Engineer: The target is a GFA family protein from Cysteiniphilum: MPSSNMPQKVNCSCLCQRIRFSCDASKVAAFCHCSICQKSHGTPFAAQLSIKPQSLMIEYGEQYLKSYASSHDLLRIFCSHCGSRLYNISKDRQSYASVALSAIDNNNALFKIKAHVCTDTKAEYFQINDSIKQYPDFFGINRK

The starting antibody Fv, numbered sequentially along each chain: VH: EVKLLESGPGLVAPSESLSITCTISGFSLTDYIISWIRQPPGKGLEWLGVITSYGDTVFNSLFKSRLSITRDNSKSQVFLEMDSLQTDDTAMYYCAKKTPSVPLGYWGQGTSVTVSS VL: EIVMTQSPKFMSTSIGDRVNITCKATQNVRTFVTWYQQKPGQSPQALIFLASERLTGVPARFTGSGSGTDFTLTINNVKSEDLADYFCLQTFDWPKTFGSGTKLEIK

In silico complex, binder last:
Amino acid sequence: MPSSNMPQKVNCSCLCQRIRFSCDASKVAAFCHCSICQKSHGTPFAAQLSIKPQSLMIEYGEQYLKSYASSHDLLRIFCSHCGSRLYNISKDRQSYASVALSAIDNNNALFKIKAHVCTDTKAEYFQINDSIKQYPDFFGINRK
Amino acid sequence: EVKLLESGPGLVAPSESLSITCTISGFSLTDYIISWIRQPPGKGLEWLGVITSYGDTVFNSLFKSRLSITRDNSKSQVFLEMDSLQTDDTAMYYCAKKTPSVPLGYWGQGTSVTVSS
Amino acid sequence: EIVMTQSPKFMSTSIGDRVNITCKATQNVRTFVTWYQQKPGQSPQALIFLASERLTGVPARFTGSGSGTDFTLTINNVKSEDLADYFCLQTFDWPKTFGSGTKLEIK
Repeated sequence: MPSSNMPQKVNCSCLCQRIRFSCDASKVAAFCHCSICQKSHGTPFAAQLSIKPQSLMIEYGEQYLKSYASSHDLLRIFCSHCGSRLYNISKDRQSYASVALSAIDNNNALFKIKAHVCTDTKAEYFQINDSIKQYPDFFGINRK
Repeated sequence: EVKLLESGPGLVAPSESLSITCTISGFSLTDYIISWIRQPPGKGLEWLGVITSYGDTVFNSLFKSRLSITRDNSKSQVFLEMDSLQTDDTAMYYCAKKTPSVPLGYWGQGTSVTVSS
Repeated sequence: EIVMTQSPKFMSTSIGDRVNITCKATQNVRTFVTWYQQKPGQSPQALIFLASERLTGVPARFTGSGSGTDFTLTINNVKSEDLADYFCLQTFDWPKTFGSGTKLEIK
């Protein structure tokens, strides 16, 4: 049982396990259907957990971290050895970060998907069959 | 070259507080995670806690109520504070830093603390 | 928190022997185990990370194996300089926890 005075820790790794990192979770997770997430993750959508950027701690394997700048302000981080998509972080490392749910090792059941976002670019071959709230954009915010 | 050096009071009376300083050279403190470990005489290693480059901490639950870890980046120092010392807190105290491959890759030489009246 | 049970506590062996030191975790820690050597009067030094990966400069006679809950450090062809305490550390979850240690003595 985690301490009542500490944020819940999320333990993360890449497929090859060469990279280990942790962060404090928020309860905000979403499926993002934007075309960049589709291409970046090789999936019809990406499952992402919002985190406080300052809580991100690379425990080891930082020599394998590689970034791709998908926009002026955002870095998409992956393992250079195995290709696993790990997290996204604003270039200032203070404003925004998210972790791929697939990178999380210590309990996917702790997170509830709050929304489908960016459904205006949803893959046509994928059908949403749940009752989770859908937004055509990013939570009502233009992020294009 | 990375070096870590612990300095502390040596002798502390029971019920008093301990303050140990880890001084770090050969790298930027802002990019590193610093952990504290102790070793009672003739016994094993006990992980006490960690501080991140941004000041976030995680503590061993056995010590959480008595521990504080802070840092001063301008002095390249990390501080361990422990309250309400008892004789079984007698130990060698180490600070340690991760390497890219290993979470506790570089260790200081340690500083001995004896809790005795 | 995760408990690492290390055995044996003490071992006396001869030069040239093969030694096995084990750690058992109370939970699945995958491969997130690091082995440390602490020679007399020195601070610990890492030998093996990710359960089986030798650090640069560690002799090939040191090997690590295991995953999940059971982990073994093997020292083949023990040498006099291997006189030390040995510890495992799990880094799967917070807090990080050490095994209780194994003192290796050379006859």

Analyst: Every structure and effect on binding here comes from computation, not experiment.

Engineer: Do heavy Tyr54 to Phe, light Phe32 to Val and light Thr91 to Asn make a weaker or stronger partner?

Analyst: Much weaker, the prediction says. Heavy Tyr54 lay against target Gln54, and light Phe32 against target Ser13, Gln17, Arg20 and Tyr60. The variant has no reliable placement, so the cause is unclear.

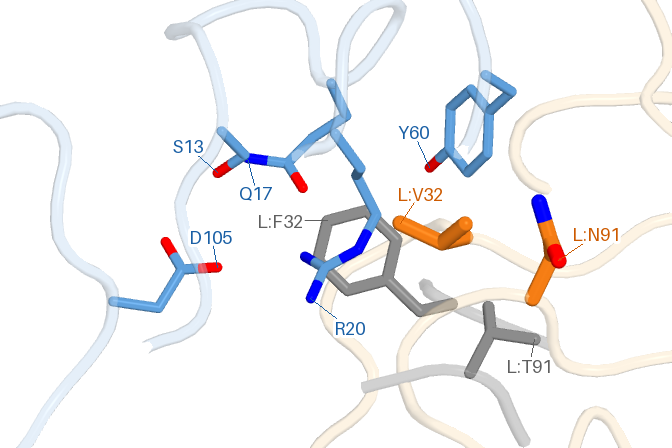
Light Phe32 to Val and Thr91 to Asn near target Arg20 and Tyr60, with old side chains gray, new ones orange and target residues blue. Only one of the repeated predictions is pictured each time, with dashes for its possible hydrogen bonds; the text goes by what most predictions agree on, which may be fewer bonds.

Engineer: What is the expected effect of heavy Pro103 to Val with light Phe32 to Ala?

Analyst: Expected to enhance binding greatly, so this becomes the template. Val103 keeps proline's contact with target Tyr60, while Ala32 only grazes target Arg20 and Tyr60. Light Thr31 loses a hydrogen bond to target Gln17, but light Trp94 gains one to target Ser22, and heavy Asp56 pairs with target Lys9. Removing the ring may let the binder settle better, though neither mutation is isolated.

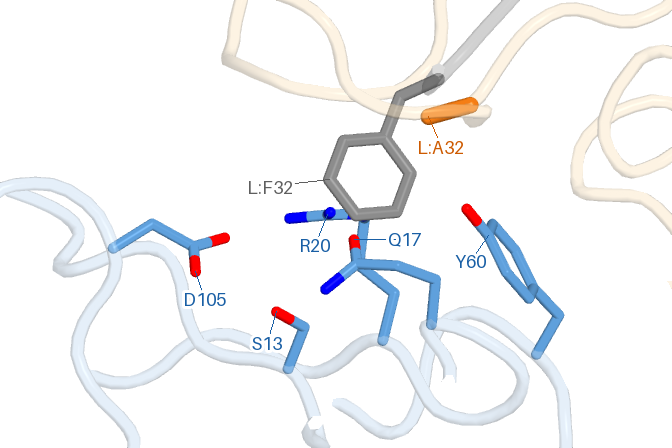
Light Phe32 to Ala beside target Gln17, Arg20 and Tyr60.

Engineer: With light Thr91 to Ser, Phe92 to Ile and Asp93 to Leu, is binding tighter or looser?

Analyst: Far looser, as modelled, with no dependable pose. These CDR-L3 residues hydrogen-bonded to target Tyr60, Arg20 and Asn11 respectively, Phe92 through its backbone. Leucine's side chain cannot replace aspartate's bond, which may contribute.

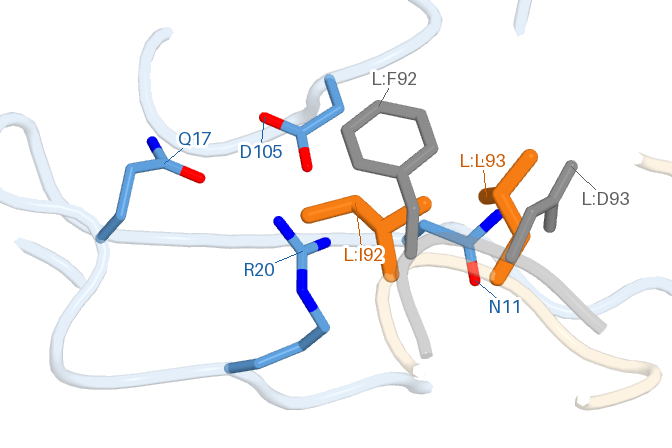
Light Phe92 to Ile and Asp93 to Leu, overlaid on the template's pose near target Asn11, Arg20 and Asp105.

Engineer: True or false: light Arg30 to His with light Asp93 to Thr would cost binding.

Analyst: True, a large loss is predicted. His30 still touches target Gln17 but lacks arginine's salt bridge to target Asp105, probably being too short and mostly uncharged. Thr93 loses the hydrogen bond to target Asn11, and the binder shifts.

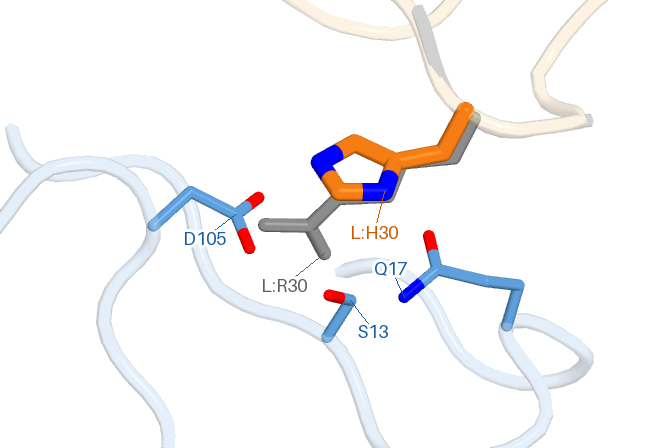
Light Arg30 to His beside target Gln17 and Asp105.

Engineer: Is the variant with light Ala32 to Leu, Glu53 to Ser and Asp93 to Glu weaker or stronger?

Analyst: Much weaker, it appears from the model, which finds no settled pose. Glu53 had no steady contact to lose. Leucine might crowd target Arg20 and Tyr60, and the longer acid might misalign with target Asn11.

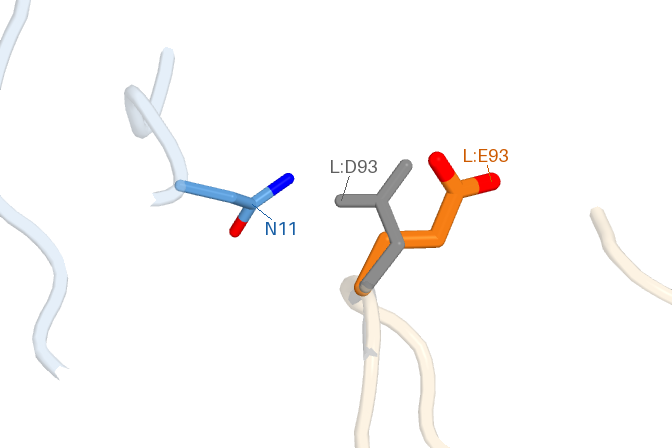
Light Asp93 to Glu, overlaid on the template's pose near target Asn11.

Engineer: What should I expect from heavy Val103 to Gly, light Thr31 to Ala and light Thr91 to Tyr?

Analyst: Sharply diminished binding is expected, and the placement is uncertain. Thr31 only brushed target Gln17, but Val103 rested on target Tyr60 and Thr91 hydrogen-bonded to it. Shrinking one neighbour of that ring and enlarging another plausibly spoils the fit.

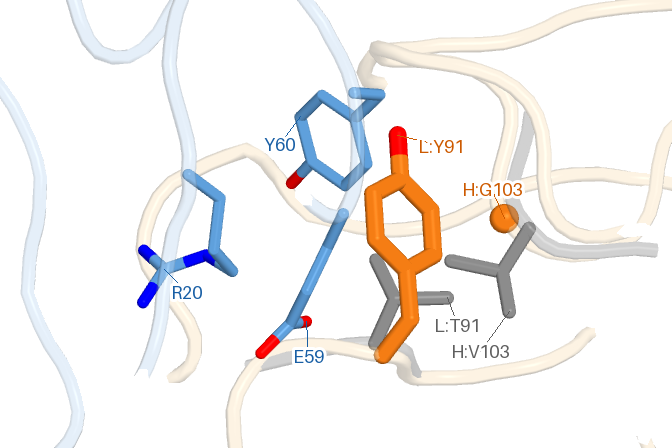
Light Thr91 to Tyr and heavy Val103 to Gly, overlaid on the template's pose around target Tyr60.

Engineer: Do heavy Asp56 to Asn and Lys98 to Leu tighten or loosen binding?

Analyst: They are predicted to loosen it greatly, leaving no trustworthy pose. Asp56 formed a salt bridge with target Lys9, despite sitting near target Asp24, and Lys98 formed one with target Glu62. Neutral replacements can make neither.

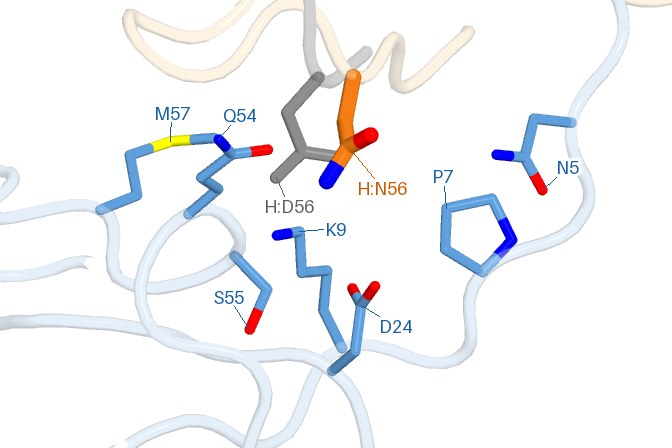
Heavy Asp56 to Asn, overlaid on the template's pose near target Lys9 and Asp24.

Engineer: True or false: light Ala32 to Leu with light Phe92 to Tyr would cost binding.

Analyst: True, the computed loss is large and the pose unresolved. Phe92 lay against target Arg20 and Asp105. Its added hydroxyl or the bulk at light 32 could disturb that corner.

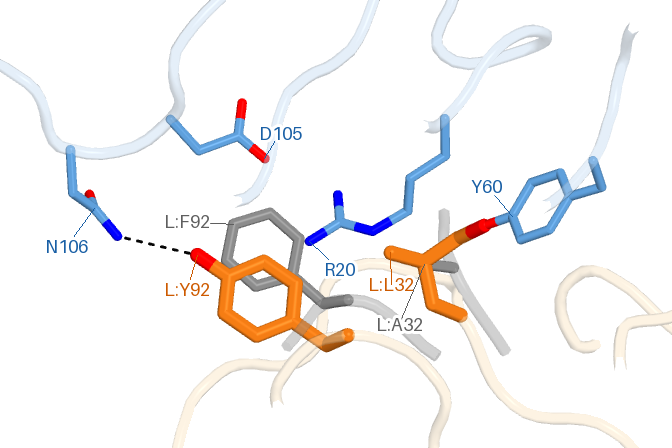
Light Phe92 to Tyr and Ala32 to Leu near target Arg20, Tyr60 and Asp105.

Engineer: Do heavy Ile33 to Leu, Tyr54 to Lys and Asp56 to Gly make a weaker or stronger partner?

Analyst: Stronger, by prediction, and this is the new template. Leu33 keeps the hydrophobic contact with target Met57, and Lys54, like the tyrosine, hardly reaches target Gln54. Gly56 gives up the bridge to target Lys9 but removes a negative charge near target Asp24, which may compensate. Light Leu50 also regains target Gln17.

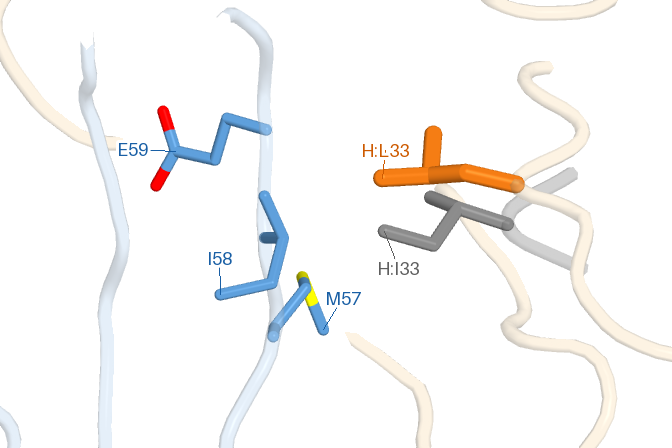
Heavy Ile33 to Leu beside target Met57, Ile58 and Glu59.

Engineer: What is the expected effect of heavy Thr52 to Met, heavy Pro100 to Met and light Thr31 to Val?

Analyst: A steep expected drop, without a credible pose. Thr52 touched target Met57, while light Thr31 offered little. Pro100 lay on target Glu62 and shared a backbone hydrogen bond with target Gly61, so its rigidity may hold CDR-H3 in shape.

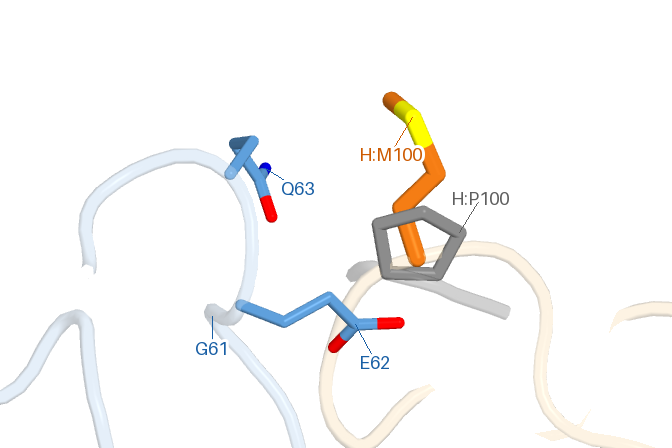
Heavy Pro100 to Met, overlaid on the template's pose near target Gly61 and Glu62.

Engineer: Is light Ala32 to Tyr with light Phe92 to Tyr tighter or looser than the template?

Analyst: Far looser in the prediction. Tyr32 hydrogen-bonds to target Ser13 and presses on target Gln17, Arg20 and Tyr60, while Tyr92 keeps its backbone bond to target Arg20. However, light Thr91 loses its bond to target Tyr60, and light Arg30 approaches the like-charged target Arg20. Those changes may outweigh the added contacts.

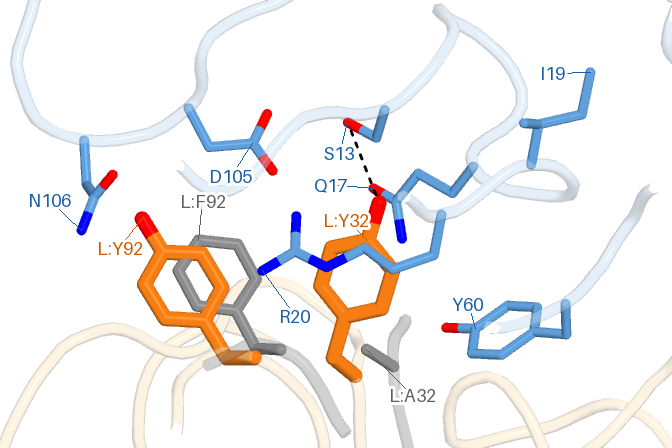
Light Phe92 to Tyr and Ala32 to Tyr near target Ser13, Arg20 and Tyr60.

Engineer: True or false: heavy Lys98 to Ser, light Ala32 to Val and light Leu50 to Pro would cost binding.

Analyst: True, much is lost in the model, including a defined pose. Serine cannot replace the salt bridge to target Glu62, proline may distort CDR-L2 where Leu50 met target Gln17 and Arg18, and valine adds bulk near target Arg20.

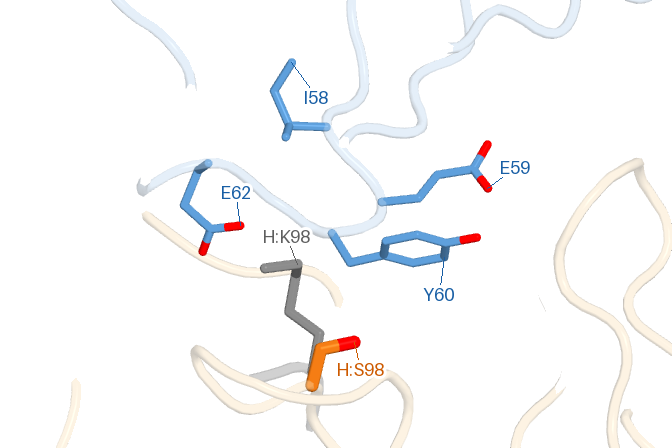
Heavy Lys98 to Ser, overlaid on the template's pose near target Glu59 and Glu62.

Engineer: Are heavy Leu33 to Ser, heavy Lys98 to Ser and light Ala32 to Ser weaker or stronger together?

Analyst: Much weaker, the computation suggests, with no convincing placement. The charge facing target Glu62 goes again, and a small polar residue probably covers target Met57 less well than Leu33 did. The effect of light Ser32 cannot be separated.

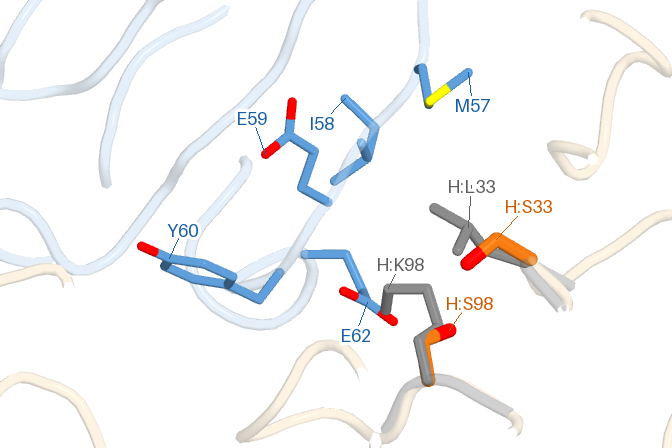
Heavy Lys98 to Ser and Leu33 to Ser, overlaid on the template's pose near target Met57 and Glu62.

Engineer: What do you expect from heavy Thr52 to Ser, heavy Ser101 to Asp and light Asp93 to Gln?

Analyst: Enhanced binding is expected, and the template takes all three. Heavy 101, which only skimmed target Tyr60, now hydrogen-bonds to target Gln63. Ser52 stays on target Met57, and Gln93 rests against target Asn11 without the former hydrogen bond. Heavy Leu33, Val58 and Lys98 gain contacts along target Met57 to Glu59, suggesting a closer fit.

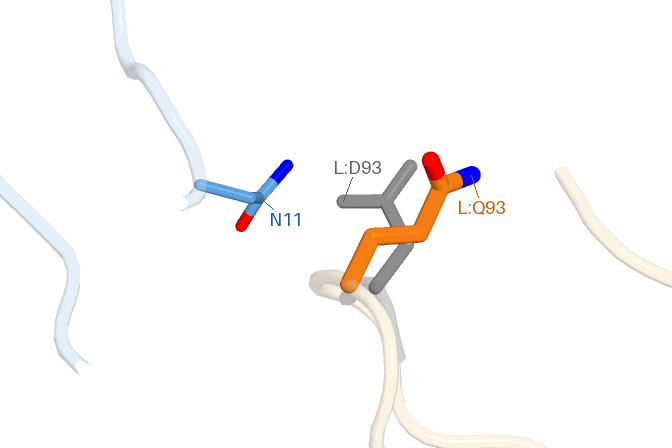
Light Asp93 to Gln beside target Asn11.

Engineer: Are heavy Thr57 to His, Thr99 to Arg and Asp101 to Leu tighter or looser?

Analyst: Far looser, as computed. His57 and Arg99 remain peripheral, and Leu101 trades the bond to target Gln63 for contact with target Arg18 and Tyr64. Heavy Lys98 stops packing against target Ile58 and Glu59, and heavy Asp31 nears target Glu62, a likely repulsion.

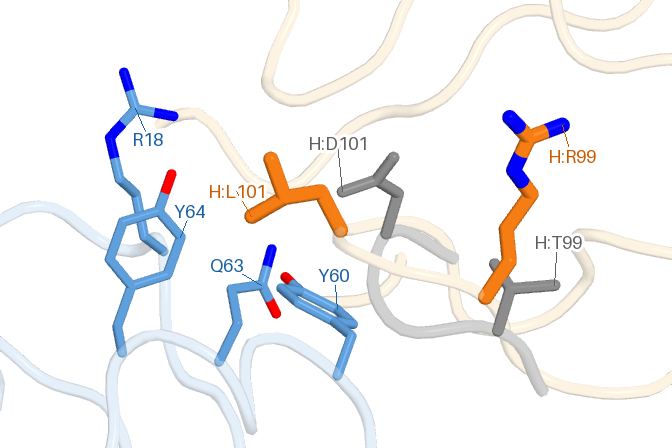
Heavy Asp101 to Leu and Thr99 to Arg near target Arg18, Gln63 and Tyr64.

Engineer: True or false: heavy Lys98 to Leu, light Leu50 to Ile and light Gln93 to Gly would cost binding.

Analyst: True, the predicted cost is large. Ile50 keeps target Gln17 and Arg18, but Gly93 scarcely meets target Asn11, and Leu98 loses the bridge to target Glu62. Heavy Pro100 also leaves that glutamate. A new bridge from light Glu53 to target Arg18 apparently cannot compensate.

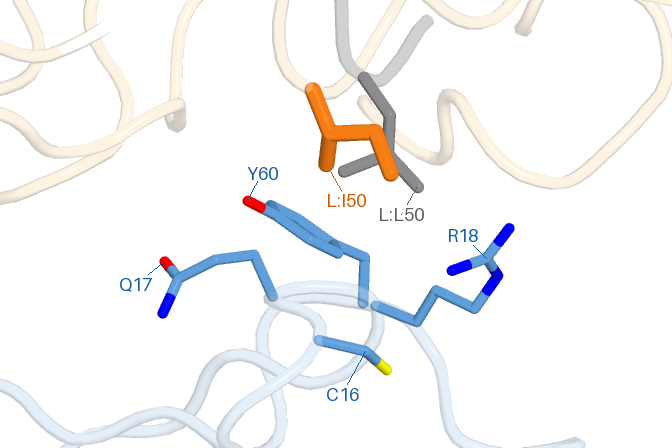
Light Leu50 to Ile beside target Gln17 and Arg18.

Engineer: Do light Ala32 to Pro, Glu53 to Asp and Gln93 to Glu make a weaker or stronger partner?

Analyst: Weaker, according to the prediction. Asp53 gains a salt bridge to target Arg18, Glu93 stays against target Asn11, and Pro32 makes only glancing contacts. Light Thr91 again loses its bond to target Tyr60, which may matter more.

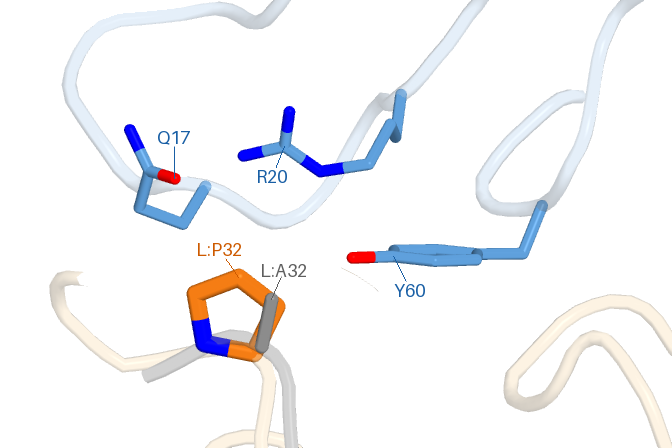
Light Ala32 to Pro beside target Gln17, Arg20 and Tyr60.

Engineer: Which design comes out best?

Analyst: The template carrying heavy Leu33, Ser52, Lys54, Gly56, Asp101 and Val103 with light Ala32 and Gln93, predicted to bind far better than the start: VH: EVKLLESGPGLVAPSESLSITCTISGFSLTDYLISWIRQPPGKGLEWLGVISSKGGTVFNSLFKSRLSITRDNSKSQVFLEMDSLQTDDTAMYYCAKKTPDVVLGYWGQGTSVTVSS VL: EIVMTQSPKFMSTSIGDRVNITCKATQNVRTAVTWYQQKPGQSPQALIFLASERLTGVPARFTGSGSGTDFTLTINNVKSEDLADYFCLQTFQWPKTFGSGTKLEIK

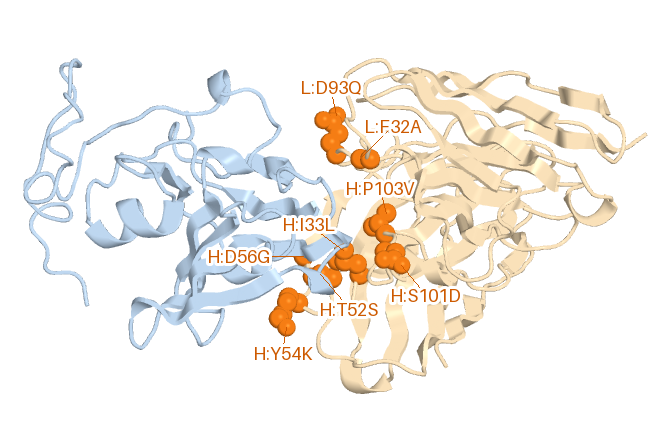
The final complex, target pale blue and binder pale orange, with side chains that differ from the start as orange spheres.

Engineer: What does this target want from a binder?

Analyst: The predictions favor positive charges facing its acids: heavy Lys98 at target Glu62, light Lys96 at target Glu59 and light Arg30 at target Asp105. Target Met57 suits a mostly hydrophobic cover from heavy Leu33, Val50 and Val58, with small Ser52 alongside. In CDR-H3, they favor Pro100 for the backbone bond to target Gly61 and a polar acceptor at 101 for target Gln63.

On the light chain, they favor Thr91 bonded to target Tyr60, Phe92 on target Arg20, a polar residue at 93 beside target Asn11, and Trp94 bonded to target Asn11, Ser22 and Glu59. Leu50 covers target Gln17 and Arg18, and position 32 does best as alanine.

They argue against bulk at light 32, removing the charges at heavy 98 or light 30, and accepting new contacts at the expense of the bond to target Tyr60. Because the mutations came in groups, each of these preferences is an inference.